A binder to this bacterial toxin 44 domain-containing protein has to cover an uneven surface. Aliphatic side chains on neighboring helices offer a nonpolar patch, and a loop presents aromatic rings, but the same site holds an arginine, a glutamate and several neutral polar groups. The chemical problem is to shield the oily surfaces from water without leaving the polar groups buried and unpaired.

The target's sequence is: MNIIIPAVIPPHVSVDVHMKLTNDRWKQDPAIGAFMSWFYQKVRGHGPWDYKQQNSKWENFGNFHYGAVGRAGQLPEQILLRAAGFAQKEAESQDPEIDWGHWFWRAPYGDDPKDQTWIERGIRYAELKGY

The starting design, a two-helix minibinder of 65 residues, is: MPEKMTKEELEKFKKETKEEKEFLDKLLNGNLSPEDREVIKDFIEKLALNLKFSLKIVKEVEKNQ

Structure prediction before any mutation:
Amino acid sequence: MNIIIPAVIPPHVSVDVHMKLTNDRWKQDPAIGAFMSWFYQKVRGHGPWDYKQQNSKWENFGNFHYGAVGRAGQLPEQILLRAAGFAQKEAESQDPEIDWGHWFWRAPYGDDPKDQTWIERGIRYAELKGY
Amino acid sequence: MPEKMTKEELEKFKKETKEEKEFLDKLLNGNLSPEDREVIKDFIEKLALNLKFSLKIVKEVEKNQ
Repeated sequence: MNIIIPAVIPPHVSVDVHMKLTNDRWKQDPAIGAFMSWFYQKVRGHGPWDYKQQNSKWENFGNFHYGAVGRAGQLPEQILLRAAGFAQKEAESQDPEIDWGHWFWRAPYGDDPKDQTWIERGIRYAELKGY
Repeated sequence: MPEKMTKEELEKFKKETKEEKEFLDKLLNGNLSPEDREVIKDFIEKLALNLKFSLKIVKEVEKNQ
């Protein structure tokens, strides 16, 4: 099975390393809430794993990375995809001419379809790696 | 309002909604410190709101079919 990976990648960043870190953290935390707090702090806007914010050329990598580490953290696929839609709607909520689907029942859940595709690829990549 | 769902789309949506509910229940019923709760409160609120609308959509679609 071939997974499309991003062509432009930040230097010195390994998705595999971050997937292992996330999976190890998920296994170690005694409650899912502590894990989710840690994970959110990594992936949130302006967090250390917000690669799009660091440089726009890393937008595709950022979405791929988010899907991959989220899946390594055992989050259901649809939660990862919907959460991206939540962020997109808040950033662009006042533009009625953008209709990227219904955010709560059908992909792309109000998110840019390209971003959803890259998140899905990241999820598949993590699954291929055994997560 | 959303377009009419196919039967296959509705069943997939119901399955996903159930999985999301189970995830949120696990998160809320777990041991969640005040500090961790504050960090993820916006995520919890949005997921809960999405779940509320998801259940409304299922009810509305079933009523119209």

All structures and outcomes here come from a structural model, so they are plausible predictions that no measurement has confirmed. Each variant is compared with its parent, the best design up to that point. Target residues are identified as such, and all others belong to the binder.

The first variant combines Ile40Asp and Leu47Asp in the second helix, and is expected to be a much weaker binder. In the parent, Ile40 rests against the target's Met36 and Ser37, while Leu47 grazes its Phe86. The variant has no reliably modelled placement on the target. A likely reason is the cost of stripping water from two carboxylates on a mostly nonpolar face.

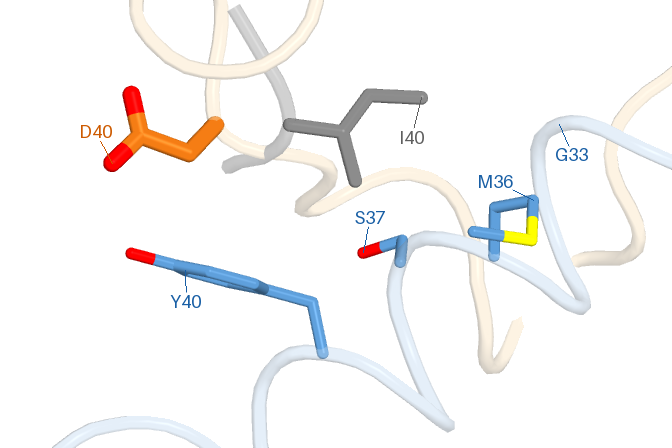
Ile40Asp is shown beside target Gly33, Met36, Ser37 and Tyr40, with the old side chain gray, the new one orange and the target's residues blue. Each close-up shows one of several predicted models, with close polar atoms joined by dashes; the text follows the consensus of the predictions, so the two can differ.

Glu9Asp with Leu27Lys, both in the first helix, brings a large predicted loss. Glu9 forms a salt bridge with target Arg106, and Leu27 covers target Ile32 and Met36. Aspartate keeps the charge but shortens its reach, while lysine brings a charge to an oily patch. Either could contribute, and the new contacts are uncertain.

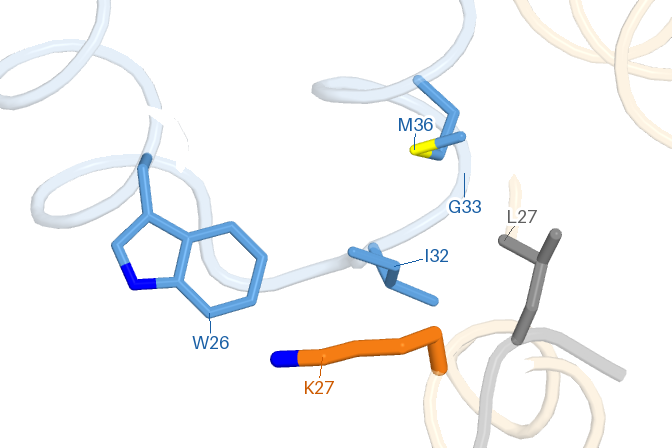
Leu27Lys is shown with target Trp26, Ile32, Gly33 and Met36.

With Glu3Leu and Phe23Gln, predicted affinity is far lower. Glu3, in the N-terminal loop, has no lasting contact, whereas Phe23 in the first helix lies among the target's Ile32, Met36, Leu75, Pro76 and Ile79. No dependable complex emerges. Exchanging that broad ring for a polar amide is the more probable cause, although it is not tested alone.

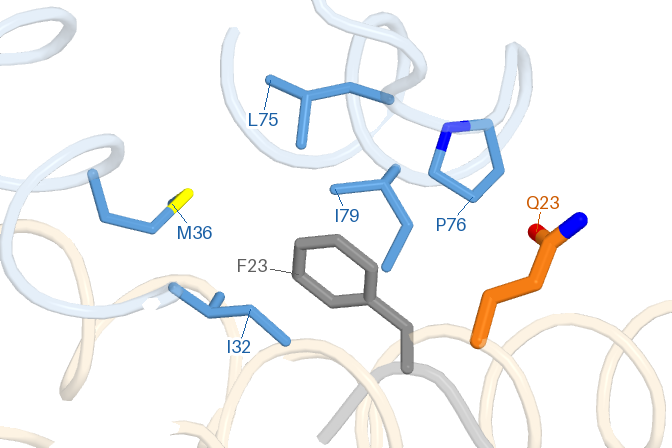
Phe23Gln is drawn among target Ile32, Met36, Leu75, Pro76 and Ile79.

Glu20Tyr and Leu47Asp together are predicted to impair binding severely. From the first helix, Glu20 lies against target Gln78, Ile79 and Arg82 and pairs with the arginine's charge. Tyrosine is neutral and bulkier, and aspartate again replaces the leucine near target Phe86. Neither variant containing Asp47 has a well-defined bound position, which casts suspicion on that charge without isolating it.

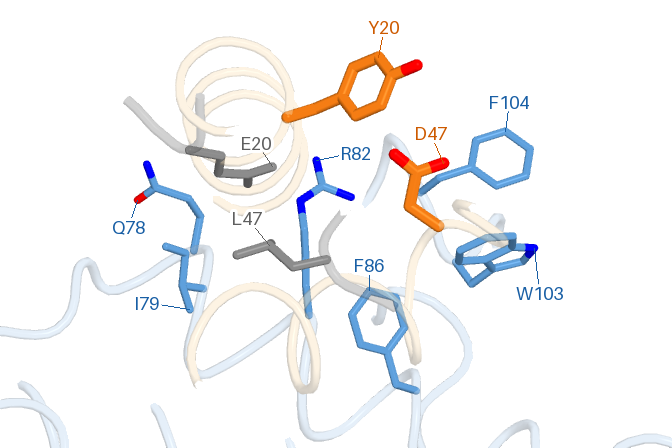
Glu20Tyr and Leu47Asp appear with target Gln78, Ile79, Arg82 and Phe86.

The variant carrying Glu3Phe and Phe13Leu is expected to be a weaker binder. Phe13, in the first helix, meets Phe104 and Trp105 of the target's loop, while Glu3 has no steady partner. Leucine offers less surface to those rings, and Phe3 replaces a charge with a potentially exposed ring. With the bound geometry unresolved, the loss cannot be assigned to either.

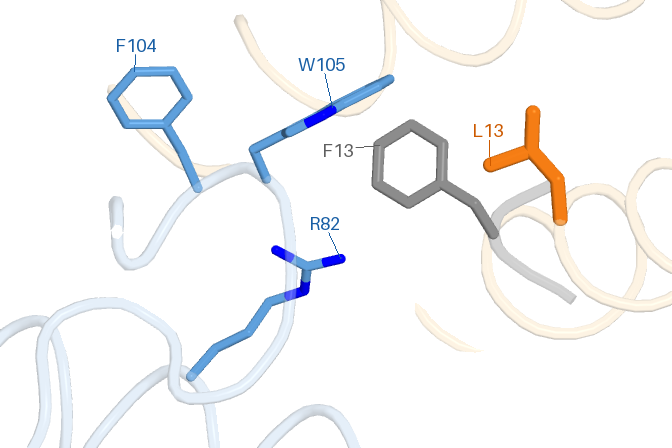
Phe13Leu is shown near target Arg82, Phe104 and Trp105.

Glu16Asp with Leu47Met brings a large predicted gain, and this variant becomes the parent. In the first helix, Asp16 keeps the contact with target Gln78 and adds a backbone hydrogen bond to it. Where Leu47 only brushed target Phe86, Met47 settles against both that ring and target Ile79. Elsewhere, Asn50 gains contact with target Arg82, while Glu20 loses its packing against that arginine and Ile57 leaves target Trp105. Methionine's long, unbranched side chain plausibly reaches nonpolar surface that leucine cannot, though both substitutions may contribute.

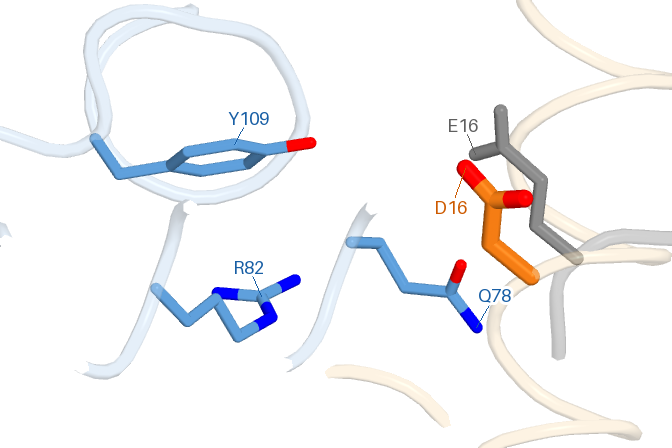
Glu16Asp is drawn with target Gln78, Arg82 and Tyr109.

Predicted affinity is much lower when Pro2Phe and Val39Tyr are introduced. In this parent, Pro2 of the N-terminal loop has no stable contact, and Val39 in the second helix fits against target Ser37, Tyr40 and Gln41. A tyrosine may be too large for the space valine occupies, but the variant cannot be positioned well enough to confirm crowding.

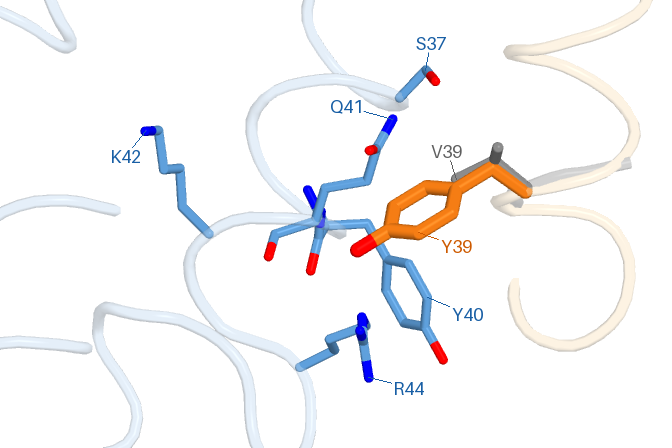
Val39Tyr appears beside target Ser37, Tyr40, Gln41, Lys42 and Arg44.

Phe13Leu and Glu20Pro are together predicted to improve binding, and both are carried forward. Leu13 touches target Trp105 as phenylalanine did, so leucine is acceptable here despite its earlier showing alongside Glu3Phe. Pro20 keeps the contacts with target Gln78 and Ile79 but gives up the salt bridge to target Arg82.

That arginine finds other partners: Thr17 now hydrogen-bonds to it, and the backbone hydrogen bond of Asp16 moves to it from target Gln78. Glu19 trades its hydrogen bond to target Gln78 for contact with target Pro76, and Lys26 leaves target Ile32. Proline usually disturbs a helix, and here a local adjustment may let the first helix sit more favorably, though its effect is not separated from that of Leu13.

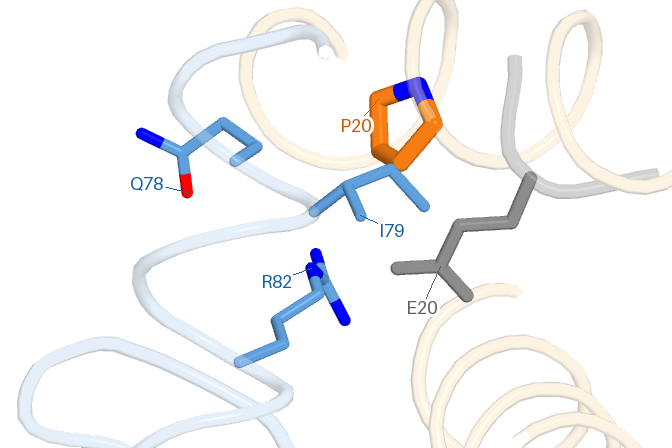
Glu20Pro is shown with target Gln78, Ile79 and Arg82.

Lys18Glu with the reversion Met47Leu gives a predicted loss. Position 18, in the first helix, makes no persistent contact with either charge. Met47 reaches target Ile79, Arg82, Ala83 and Phe86, of which leucine retains only Ile79 and Phe86. This supports the idea that methionine fills the space better, although the charge reversal could also affect the helix or act at a distance.

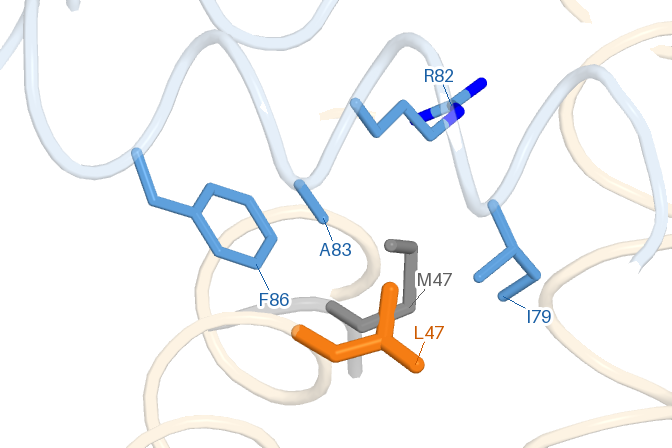
Met47Leu is drawn among target Ile79, Arg82, Ala83 and Phe86.

A much weaker binder is expected from Leu13Trp and Lys46Tyr. Leu13 lies against target Trp105. In the second helix, Lys46 does two jobs, leaning on target Phe86 and forming a salt bridge with target Glu90. Tyrosine cannot supply the charge, and tryptophan may crowd the target's loop, but no trustworthy arrangement is available to distinguish these explanations.

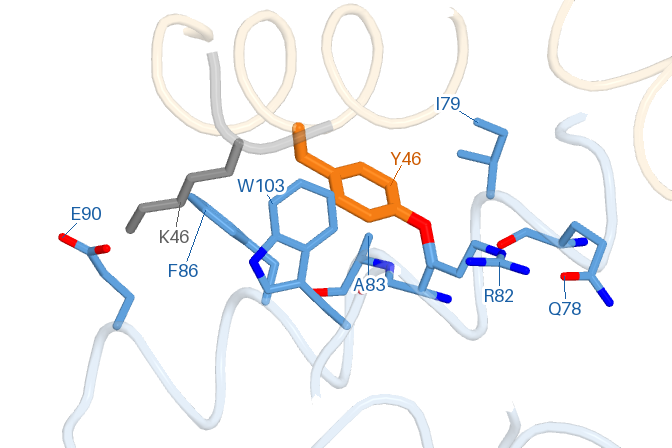
Lys46Tyr appears with target residues including Arg82, Ala83, Phe86 and Glu90.

Glu9Trp and Leu51Asp are predicted to impair binding greatly. Glu9 now only skims target Arg106, while Leu51 in the second helix rests against target Arg82. An aspartate might seem a natural partner for arginine, yet the variant finds no clear binding position. Arginine also offers a hydrocarbon stem and a flat face, which leucine may suit better. The bulky Trp9 remains another possible cause.

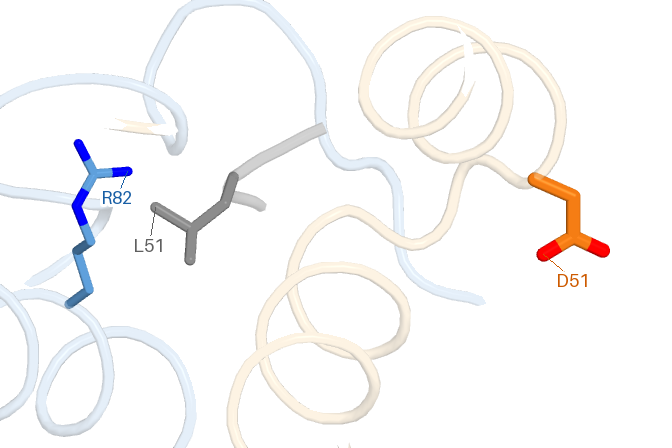
Leu51Asp is shown beside target Arg82.

For Met5Gln with Phe53Ile, predicted affinity is far lower. Met5 in the N-terminal loop has only a glancing contact with target Arg106, and Phe53 in the second helix meets target Trp105. Neither replacement holds a contact. The binder also shifts, so that Thr17 loses its hydrogen bond to target Arg82 and Phe43 leaves target Ile79 and Ala83. The ring at position 53 may therefore help to align distant parts of the interface.

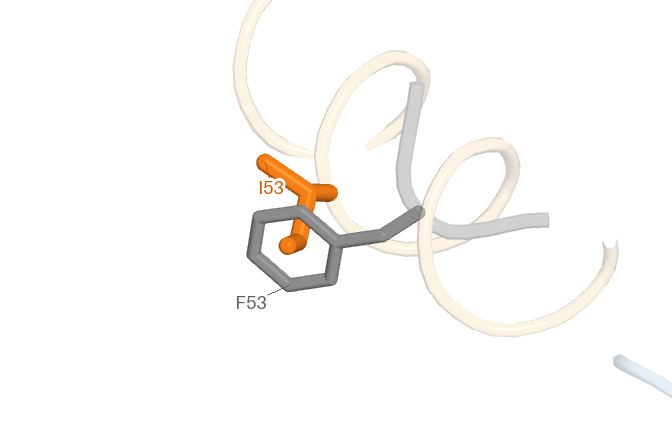
Phe53Ile is shown with no target residue near enough to be drawn.

Pairing Thr17Ser with Leu51Phe produces a large predicted loss. Both original residues engage target Arg82, threonine through a hydrogen bond and leucine through packing. Serine keeps the hydroxyl but lacks the methyl group that may orient it, and phenylalanine remains nonpolar but needs more room. The new contacts cannot be established, though the result suggests that shape matters around this arginine.

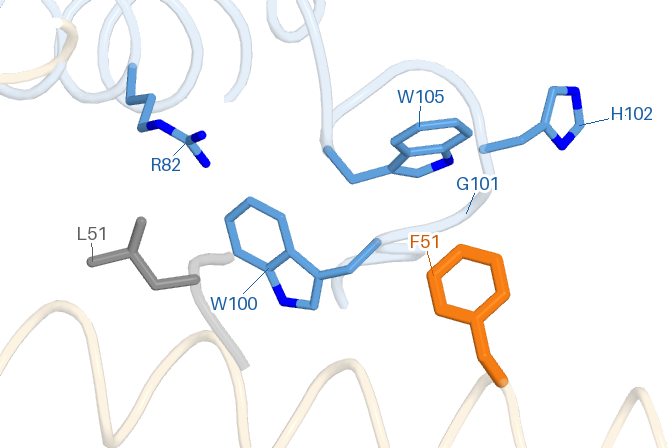
Leu51Phe is drawn with target Arg82, Trp100, Gly101, His102 and Trp105.

Phe43Asp and Ile57Phe, both in the second helix, are expected to make a far weaker binder. Phe43 nestles among target Met36, Tyr40, Ile79 and Ala83, and in this parent Ile57 again touches target Trp105. The variant yields no convincing complex. A small carboxylate would both vacate nonpolar space and resist burial, and the larger residue at position 57 may add strain.

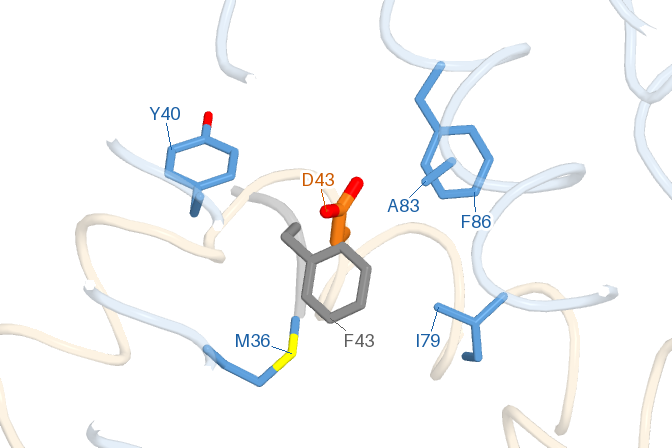
Phe43Asp appears among target Met36, Tyr40, Ile79, Ala83 and Phe86.

Pro20Leu with Phe23Asn lowers predicted affinity sharply. Pro20 sits against target Gln78 and Ile79, next to the nonpolar patch that Phe23 covers. Where the replacements would lie is uncertain. Asparagine, like glutamine before it, is probably too small and polar for that patch, and removing proline may undo the local fit of the helix.

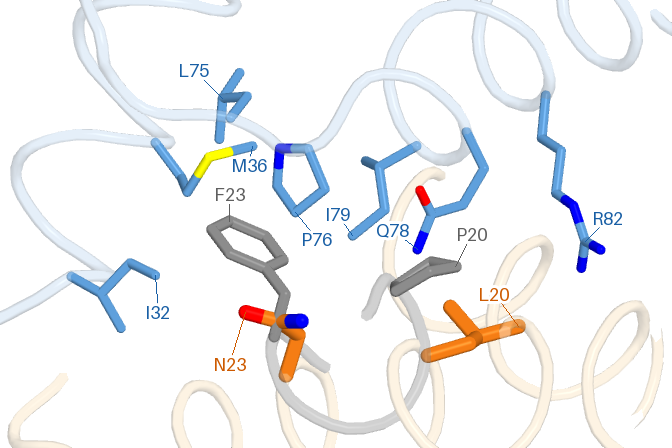
Phe23Asn and Pro20Leu are shown with target Ile32, Met36, Leu75, Pro76, Gln78, Ile79 and Arg82.

A large predicted loss follows Phe23Met and Leu51Glu. Methionine preserves the nonpolar character of Phe23 but not the flat ring that spans target Ile32, Met36 and Ile79. Glutamate reaches farther than aspartate, yet again an acid replacing the leucine at target Arg82 accompanies an ill-defined complex. Either change could be responsible, so the need for an aromatic ring at position 23 remains unproven.

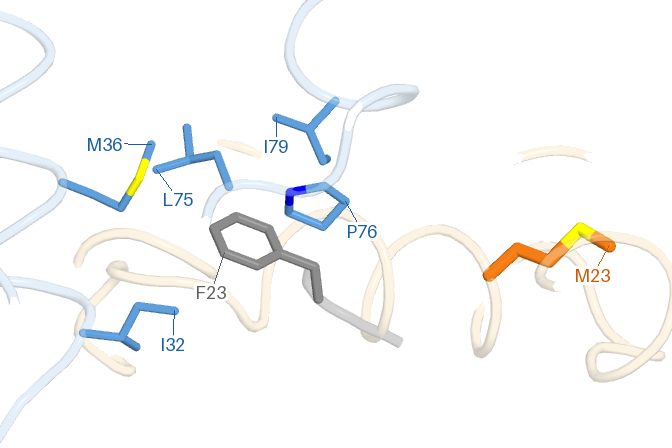
Phe23Met is drawn with target Ile32, Met36, Leu75, Pro76 and Ile79.

Two loop substitutions, Pro2Leu and Asn31Met, are predicted to impair binding severely. In this parent, Pro2 rests on target Trp105, and Asn31, between the helices, lightly meets target Ala31 and Gly33. Neither new side chain keeps a steady contact, the binder moves, and Ser54 loses its hydrogen bond to the backbone of target Trp105. These contacts hardly explain so large an effect, and altered loop conformations may contribute.

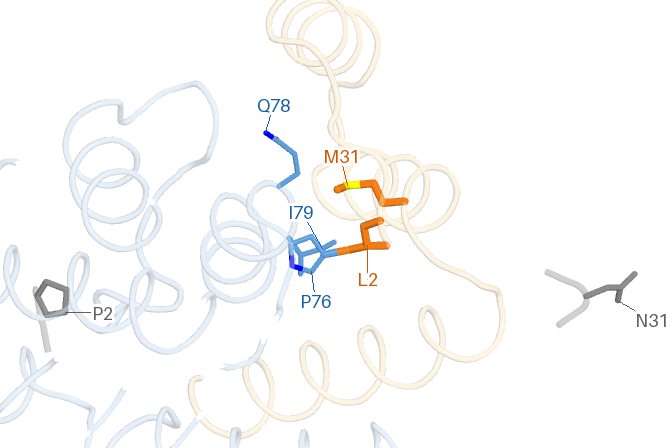
Pro2Leu and Asn31Met are shown with target Pro76, Gln78 and Ile79.

The best design overall carries Phe13Leu, Glu16Asp, Glu20Pro and Leu47Met. Its interface is modelled with confidence, and it is expected to be a much stronger binder than the starting design.

Its sequence is: MPEKMTKEELEKLKKDTKEPKEFLDKLLNGNLSPEDREVIKDFIEKMALNLKFSLKIVKEVEKNQ

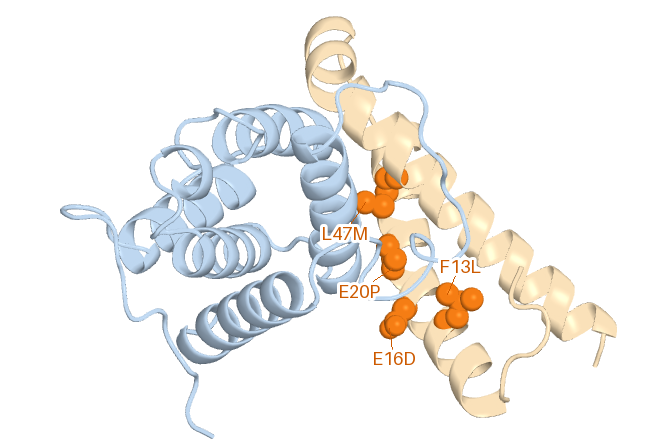
The whole final complex has the target in pale blue and the binder in pale orange, with side chains that differ from the start as orange spheres.

Against this target, the predictions favor a closely fitted nonpolar core. Phe23 and Leu27 cover the patch around target Ile32 and Met36, Ile40 and Phe43 continue across target Met36 and Tyr40, and a flexible methionine at position 47 spans target Ile79 and Phe86. At the target's loop, Pro2, Leu13, Phe53 and Ile57 supply nonpolar surface around its Trp105.

Around target Arg82, the favored arrangement uses hydrogen bonds from the neutral side chains of Thr17, Asn50 and Ser54, a backbone hydrogen bond involving Asp16, and packing from Leu51. A salt bridge from position 20 is dispensable, and a compact proline fits there. Lys46 supplies a positive charge for target Glu90, and Asp36 a hydrogen bond for target Ser37.

Because the substitutions come in pairs, the cautions for individual positions are inferences. The predictions disfavor charged or polar side chains in the nonpolar core, acids at position 51 despite the nearby arginine, and large rings at positions 39, 46, 51 and 57. They also argue against giving up the ring of Phe53 or assuming that lightly engaged loops can be changed freely.